User: The target is a peroxiredoxin family protein.
Target sequence: MSQNTNKATIVVFSGDMDKIFAAFIIATGCAAAGMDTTLFFTFWGLNAIKTGEPIRAQSFLGKMMGLMNRGGIHRLNPSRFSFGGVGRILFNKMMSDKNVASLQELRQTAIDLDVHLLACKMSMDVLEITRDDLIPEVENVVGVATFVKEAAGSKIQLFI
Starting binder: DEEIIRVLREAGPSPEAVRAVRRVVRVLRQPFGLNDGEESQRILVRSARKVIRRYRRLERARAQ

A model of the two together, with the target as the first chain:
Amino acid sequence: MSQNTNKATIVVFSGDMDKIFAAFIIATGCAAAGMDTTLFFTFWGLNAIKTGEPIRAQSFLGKMMGLMNRGGIHRLNPSRFSFGGVGRILFNKMMSDKNVASLQELRQTAIDLDVHLLACKMSMDVLEITRDDLIPEVENVVGVATFVKEAAGSKIQLFI
Amino acid sequence: DEEIIRVLREAGPSPEAVRAVRRVVRVLRQPFGLNDGEESQRILVRSARKVIRRYRRLERARAQ
């Protein structure tokens, strides 16, 4: 019998601007409602919590991945109409004109409401991402077993 | 919004905490549709206090 506590667990797989926006909005909403909220970042979702600093990977494949997938909250592109980064600029402008919070502001809001930011160890190893490549607000680097435990106890379980 | 002003006074002299509370309230009001109703005000005040407690923990940690 599943024990559903007042918890929310959201897996963030996509690194696309619009999807990361949704993930932080939902996480912030869950936290504001009093839920113990966790964001589990894996693969491309890790781009939302990377510092955006220059690449430090040692292997050739790691250097290539770092160049192609540098990441960082300010470098994310929308899933549609990216246009080599022009779409990002346009969507940020449109959001600013409507006084909608930026991705950076939404991420900080989630952090300020004690949303737990967890990073997937397997994904980091594959992509040669180290803990130093992630913002200091990331609570822990964990494996899938920790995610399964959190999700099994959660009333809200989402994959983005 | 008098309760939110009271919560901001509880932030004390920490400009970082005040900025964080203002951001959180702004974010919750606009993208989440929280309004001036009693339920929305309770959520906003609770969230603001949570932010203040977090920044007090951070300040204590830095003072160690």

Expert: All structures and outcomes here are computed predictions, untested by experiment.

User: Where does the mutant with proline 31 to valine and arginine 54 to tyrosine land against the starting binder?

Expert: Above it in the predictions, becoming the parent sequence. On helix 2, Val31 reaches target Ile25, where proline made no steady contact. On helix 3, Tyr54 gives up arginine's salt bridges and backbone hydrogen bond but lies against target Ile111, Asp112 and Asp114. Either replacement could be responsible.

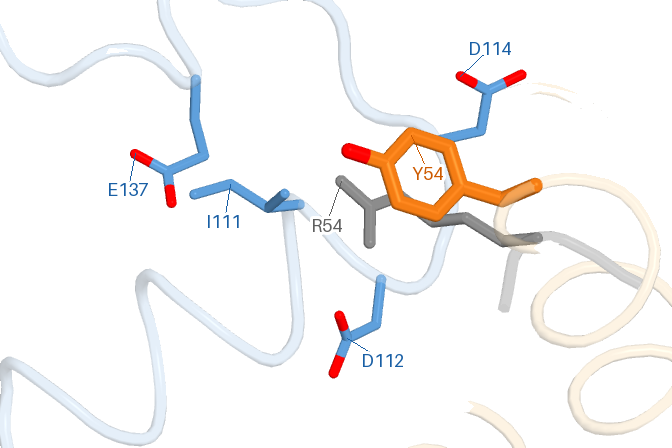
Arginine 54 to tyrosine near target Ile111, Asp112 and Asp114, with the old side chain gray, the new orange and target residues blue. The close-ups each come from a single predicted structure, whose polar contacts are dashed; the discussion ignores those that don't recur across predictions.

User: Does binding survive serine 47 to alanine?

Expert: Yes, essentially intact in the prediction, and the parent sequence stays. Both small helix 3 side chains only graze target Leu113, suggesting the hydroxyl contributes little.

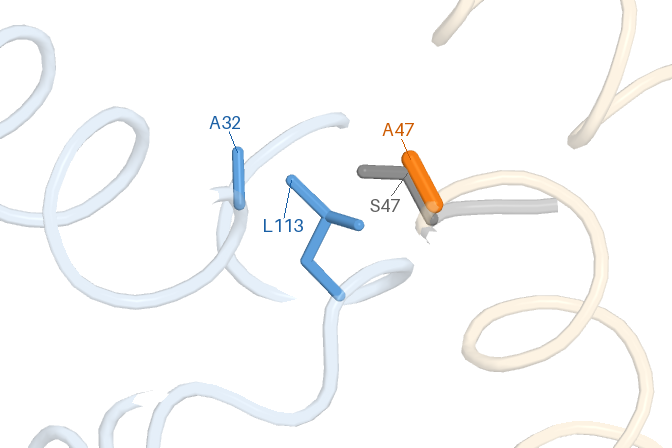
Serine 47 to alanine near target Ala32 and Leu113.

User: Are arginine 26 to lysine, phenylalanine 32 to tryptophan and serine 47 to threonine together a gain or a loss?

Expert: A large predicted loss. Lys26 keeps the salt bridge to target Glu105, and Thr47 meets target Leu113. Of phenylalanine's target partners, Ile25, Thr28 and Gly29, tryptophan retains only Gly29. It may be too bulky, though its effect is not isolated.

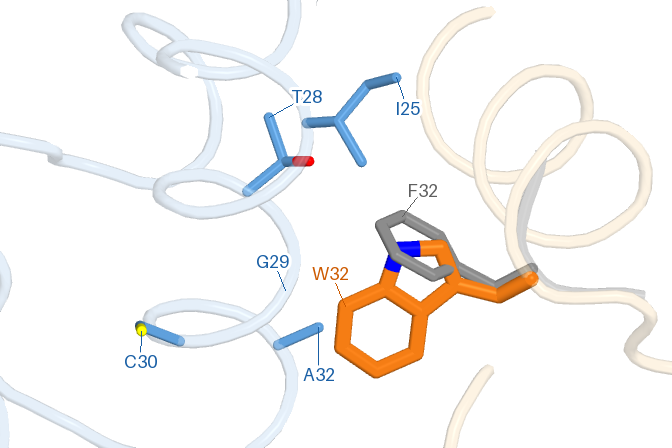
Phenylalanine 32 to tryptophan near target Ile25, Thr28 and Gly29.

User: Where do serine 47 to phenylalanine, lysine 50 to phenylalanine and tyrosine 54 to isoleucine land?

Expert: Far below the parent sequence, with no reliable predicted binding arrangement. Phenylalanine cannot supply Lys50's hydrogen bonds to the target backbone at Ala31 and Met35, but the cause remains uncertain.

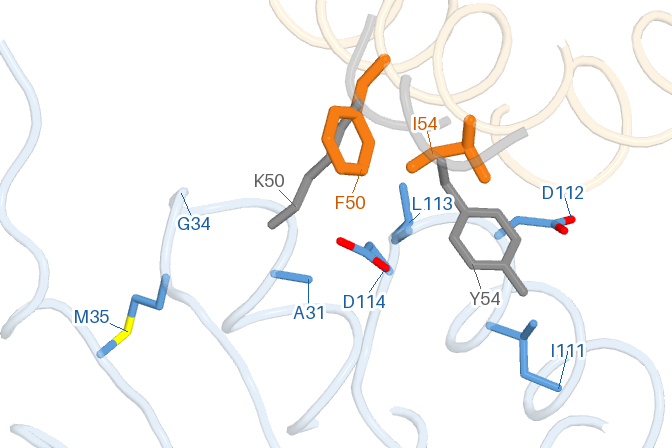
Lysine 50 to phenylalanine and tyrosine 54 to isoleucine near target Ala31, Met35 and Asp112.

User: Does binding hold up with tyrosine 54 to serine?

Expert: No, it is predicted to weaken. Serine loses target Ile111 and only brushes Asp112 and Asp114, probably being too short to cover the ring's patch.

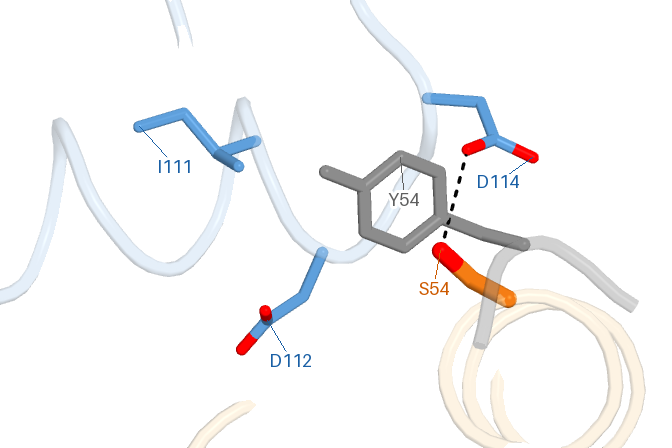
Tyrosine 54 to serine near target Ile111, Asp112 and Asp114.

User: Gain or loss for phenylalanine 32 to histidine, lysine 50 to arginine and valine 51 to threonine?

Expert: A predicted gain, and the new parent sequence. His32 still rests against target Ile25 and Gly29, adding hydrogen bonds to their backbones and to Thr28. Arg50 bonds to the target backbone at Met35 and Leu113, rather than Met35 and Ala31. Thr51 adds a bond to target Asp112's backbone. Satisfying these polar groups plausibly helps, though the credit cannot be divided.

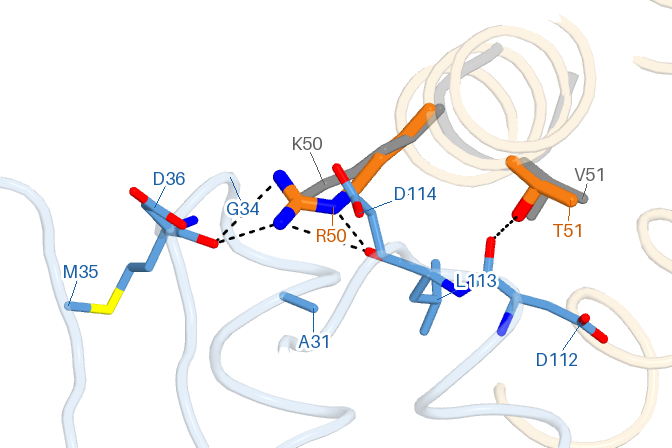
Lysine 50 to arginine and valine 51 to threonine near target Met35, Asp112 and Leu113.

User: Where does the mutant with arginine 23 to lysine, valine 27 to alanine and glutamine 30 to leucine fall?

Expert: Far below the parent sequence, as modelled. On helix 2, Lys23 stays positive yet loses target Gln108 and the salt bridge to Asp112. Ala27 no longer reaches target Ala101, while Leu30, like glutamine, only skims the target. Shorter reach at 23 and 27 may be the problem.

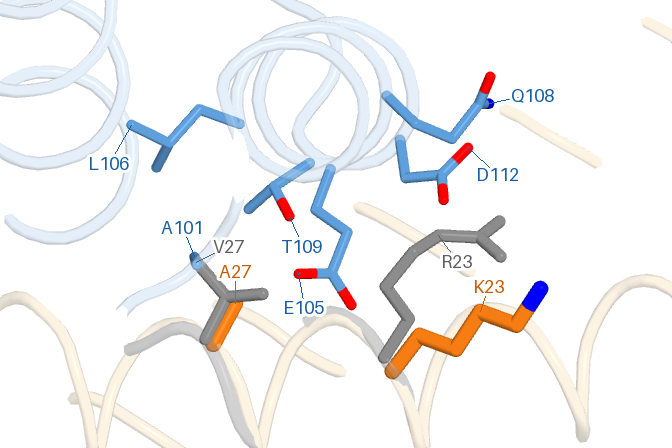
Arginine 23 to lysine and valine 27 to alanine near target Ala101, Gln108 and Asp112.

User: Does binding survive arginine 50 to asparagine, tyrosine 55 to valine and arginine 57 to valine?

Expert: No, predicted binding weakens sharply. Asn50 retains only the bond to target Leu113's backbone. The valines forfeit Tyr55's hydrogen bond to target Asp112 and Arg57's salt bridge to target Asp114, stripping polar partners from this acidic patch.

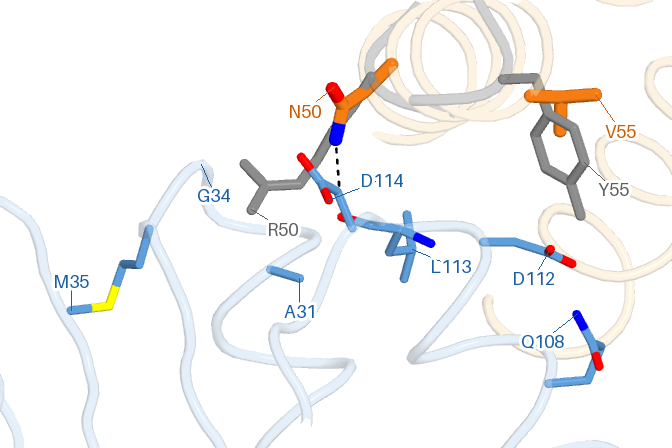
Arginine 50 to asparagine and tyrosine 55 to valine near target Met35, Asp112 and Leu113.

User: Is leucine 28 to valine a gain or a loss?

Expert: A predicted loss. From helix 2, leucine sits against target Ala32, which valine hardly reaches. This nonpolar spot seems to need the extra length.

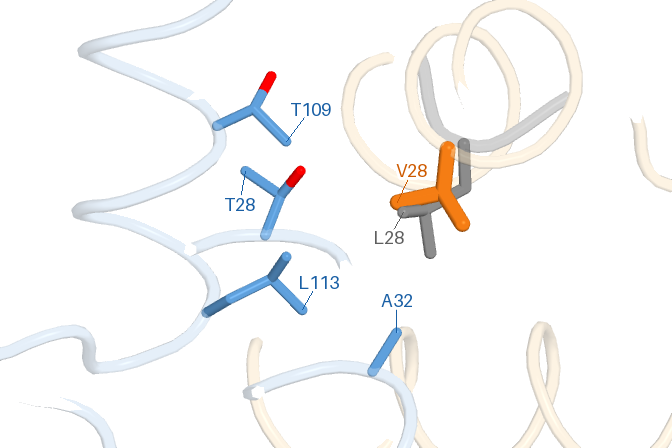
Leucine 28 to valine near target Ala32, Thr109 and Leu113.

User: Where do alanine 20 to phenylalanine, arginine 23 to glutamate and valine 27 to leucine land?

Expert: Far below the parent sequence in the predictions. Leu27 adds contacts with target Glu105 and Leu106, but Phe20 loses alanine's close fit against target Asp112. Glu23 abandons the salt bridge to that aspartate and may repel it.

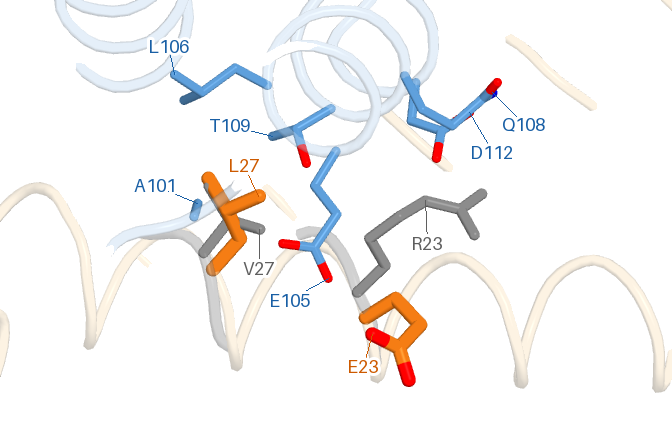
Valine 27 to leucine and arginine 23 to glutamate near target Glu105, Leu106 and Asp112.

User: Does binding withstand tyrosine 54 to arginine?

Expert: No, it weakens in the prediction, although arginine forms a salt bridge with target Asp114 and bonds to Ile111's backbone. The ring's broad packing may be worth more than polar bonds that compete with water.

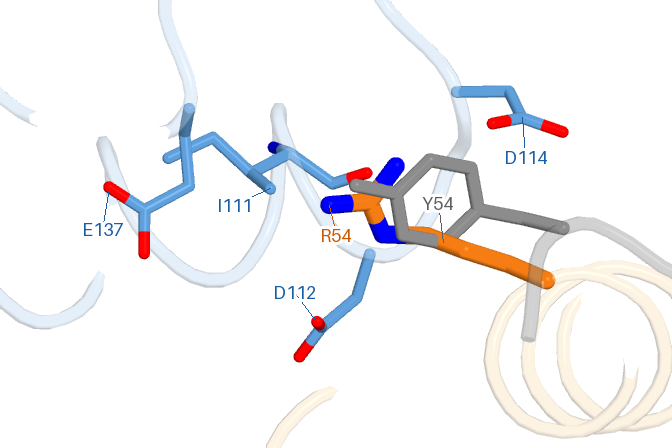
Tyrosine 54 to arginine near target Ile111, Asp112 and Asp114.

User: Gain or loss for valine 27 to asparagine?

Expert: A predicted loss. Asparagine hydrogen-bonds to target Thr109 but leaves Ala101, and binder Arg26 loses its salt bridge to target Glu105. Nonpolar packing seems to suit this position better.

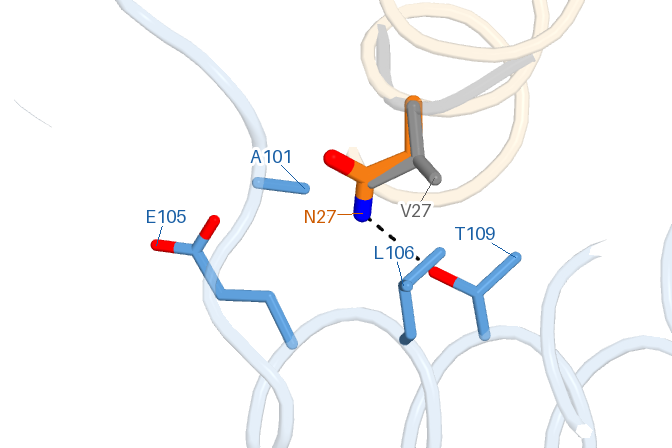
Valine 27 to asparagine near target Ala101, Glu105 and Thr109.

User: Where do valine 24 to serine and serine 47 to isoleucine land?

Expert: Far below the parent sequence, as computed. Ser24 gives up valine's packing against target Asp112 and Leu113. Ile47 contacts target Ala32 and Leu113, while binder Leu28 and Ile43 lose Ala32, possibly through crowding. Either replacement could be costly.

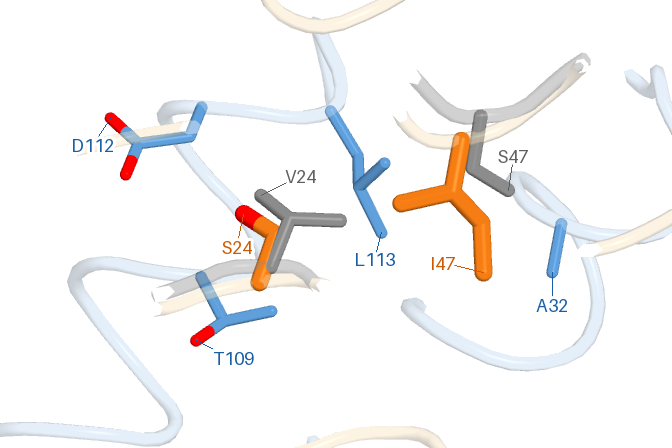
Valine 24 to serine and serine 47 to isoleucine near target Ala32, Asp112 and Leu113.

User: Does binding survive arginine 50 to asparagine with threonine 51 to tyrosine?

Expert: No, the prediction is far worse and gives no dependable binding arrangement. Both original residues bond to the target backbone. Asparagine may be too short and tyrosine too large, but there are no trustworthy contacts to check.

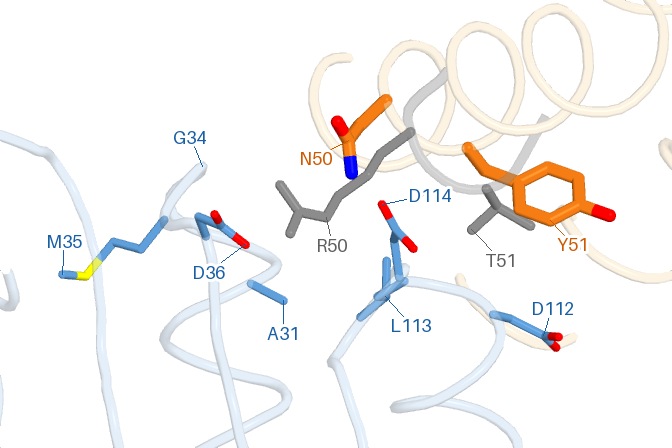
Arginine 50 to asparagine and threonine 51 to tyrosine near target Met35, Asp112 and Leu113.

User: Are alanine 20 to histidine, leucine 28 to asparagine and tyrosine 55 to asparagine a gain or a loss?

Expert: A large predicted loss. His20 gains a hydrogen bond to target Asp112, but Asn55 loses tyrosine's, and Asn28 only grazes target Ala32. That echoes valine at 28, without isolating the cause.

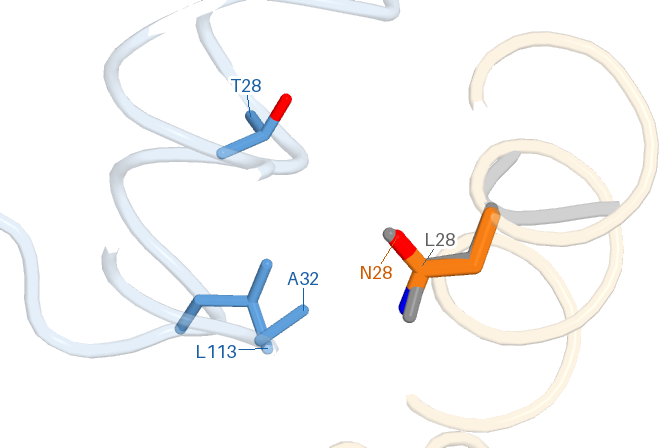
Leucine 28 to asparagine near target Thr28, Ala32 and Leu113.

User: Where does glutamate 2 to proline land?

Expert: Above the parent sequence in the predictions, so it takes over. Neither residue steadily touches the target, so contacts do not explain this. Proline often suits a helix's first turn and might steady helix 1.

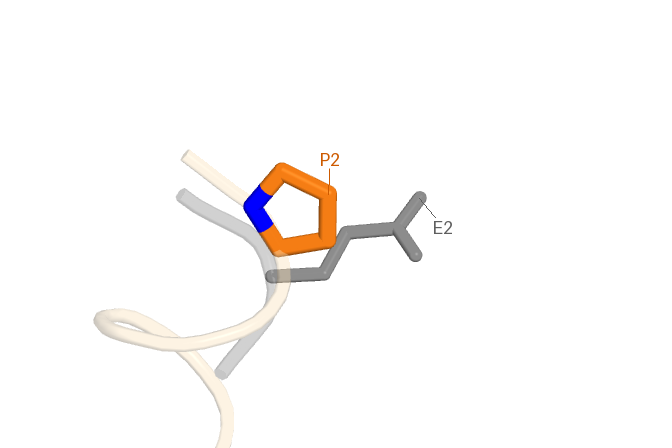
Glutamate 2 to proline, with no target residue close enough to draw.

User: Does binding survive arginine 46 to aspartate and arginine 57 to lysine?

Expert: Yes, predicted binding is about level, and the parent sequence stays. Lys57 preserves the salt bridge to target Asp114. Asp46 loses arginine's bond to target Ala32's backbone and its contact with Ala33, which therefore look dispensable.

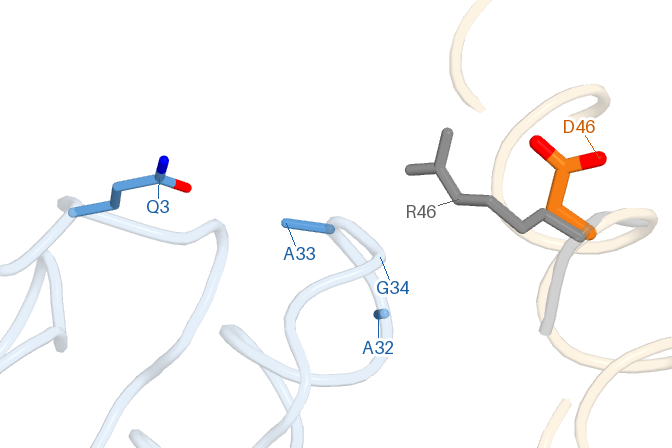
Arginine 46 to aspartate near target Ala32 and Ala33.

User: Gain or loss for arginine 26 to threonine with tyrosine 54 to lysine?

Expert: A predicted loss. Thr26 drops the salt bridge to target Glu105. Lys54 pairs with target Asp114 and bonds to Ile111's backbone, but packs less broadly than tyrosine. Either change may contribute.

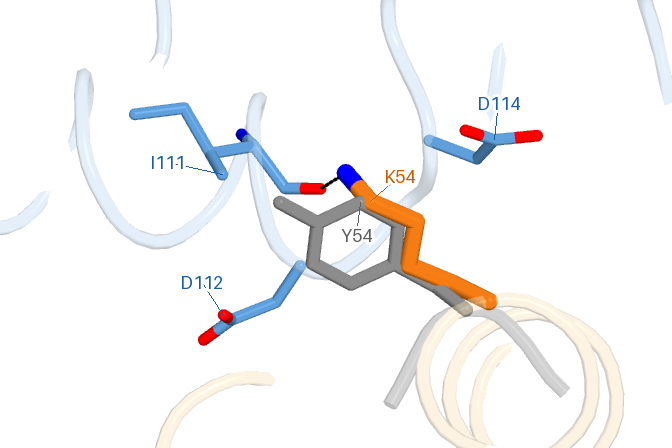
Tyrosine 54 to lysine near target Ile111, Asp112 and Asp114.

User: Where does alanine 20 to aspartate land?

Expert: Far below the parent sequence, as modelled. It puts a negative charge beside target Asp112, where alanine fitted closely. Repulsion is the likely cause, and binder Arg50 and Tyr54 also lose some packing.

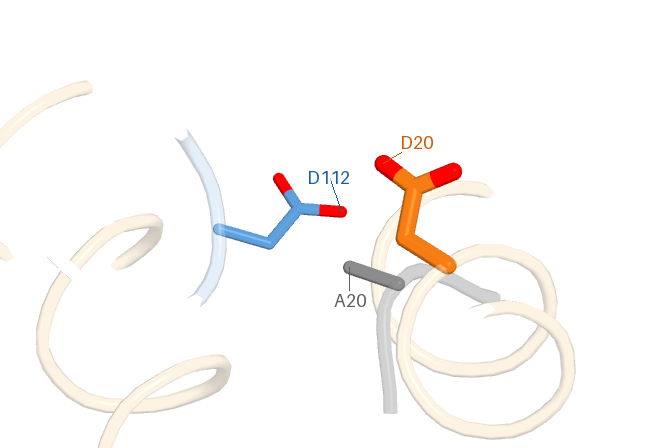
Alanine 20 to aspartate near target Asp112.

User: Which design is best overall, and what does this target want?

Expert: The best carries Pro2, Val31, His32, Arg50, Thr51 and Tyr54. It is predicted to bind far better than the starting binder, with a confidently modelled interface.

Final binder: DPEIIRVLREAGPSPEAVRAVRRVVRVLRQVHGLNDGEESQRILVRSARRTIRYYRRLERARAQ

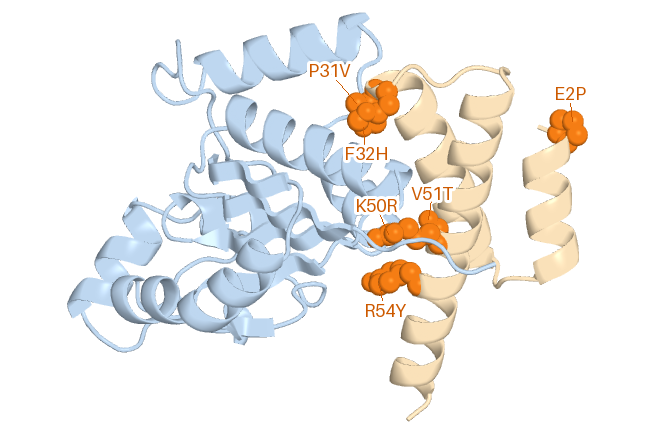
The final complex, with the target pale blue, the binder pale orange and side chains that differ from the start as orange spheres.

The predictions favor surrounding target Asp112 with a small, uncharged Ala20, a salt bridge from Arg23, and hydrogen bonds from Thr51 and Tyr55. Nearby, binder position 54 prefers tyrosine to serine or arginine, and positive residues at 26 and 57 pair with target Glu105 and Asp114.

They also favor fitted nonpolar side chains on helix 2: Val24 against target Leu113, Val27 against Ala101 and Thr109, Leu28 against Ala32, and Val31 against Ile25. Binder His32 and Arg50 combine packing with hydrogen bonds to the target backbone, though their support comes from combined replacements.

The predictions argue against negative charge beside target Asp112, a shorter side chain at binder position 28, a polar one at 27, and, less certainly, extra bulk at 32, 47 or 51. An added hydrogen bond or salt bridge does not reliably repay lost packing.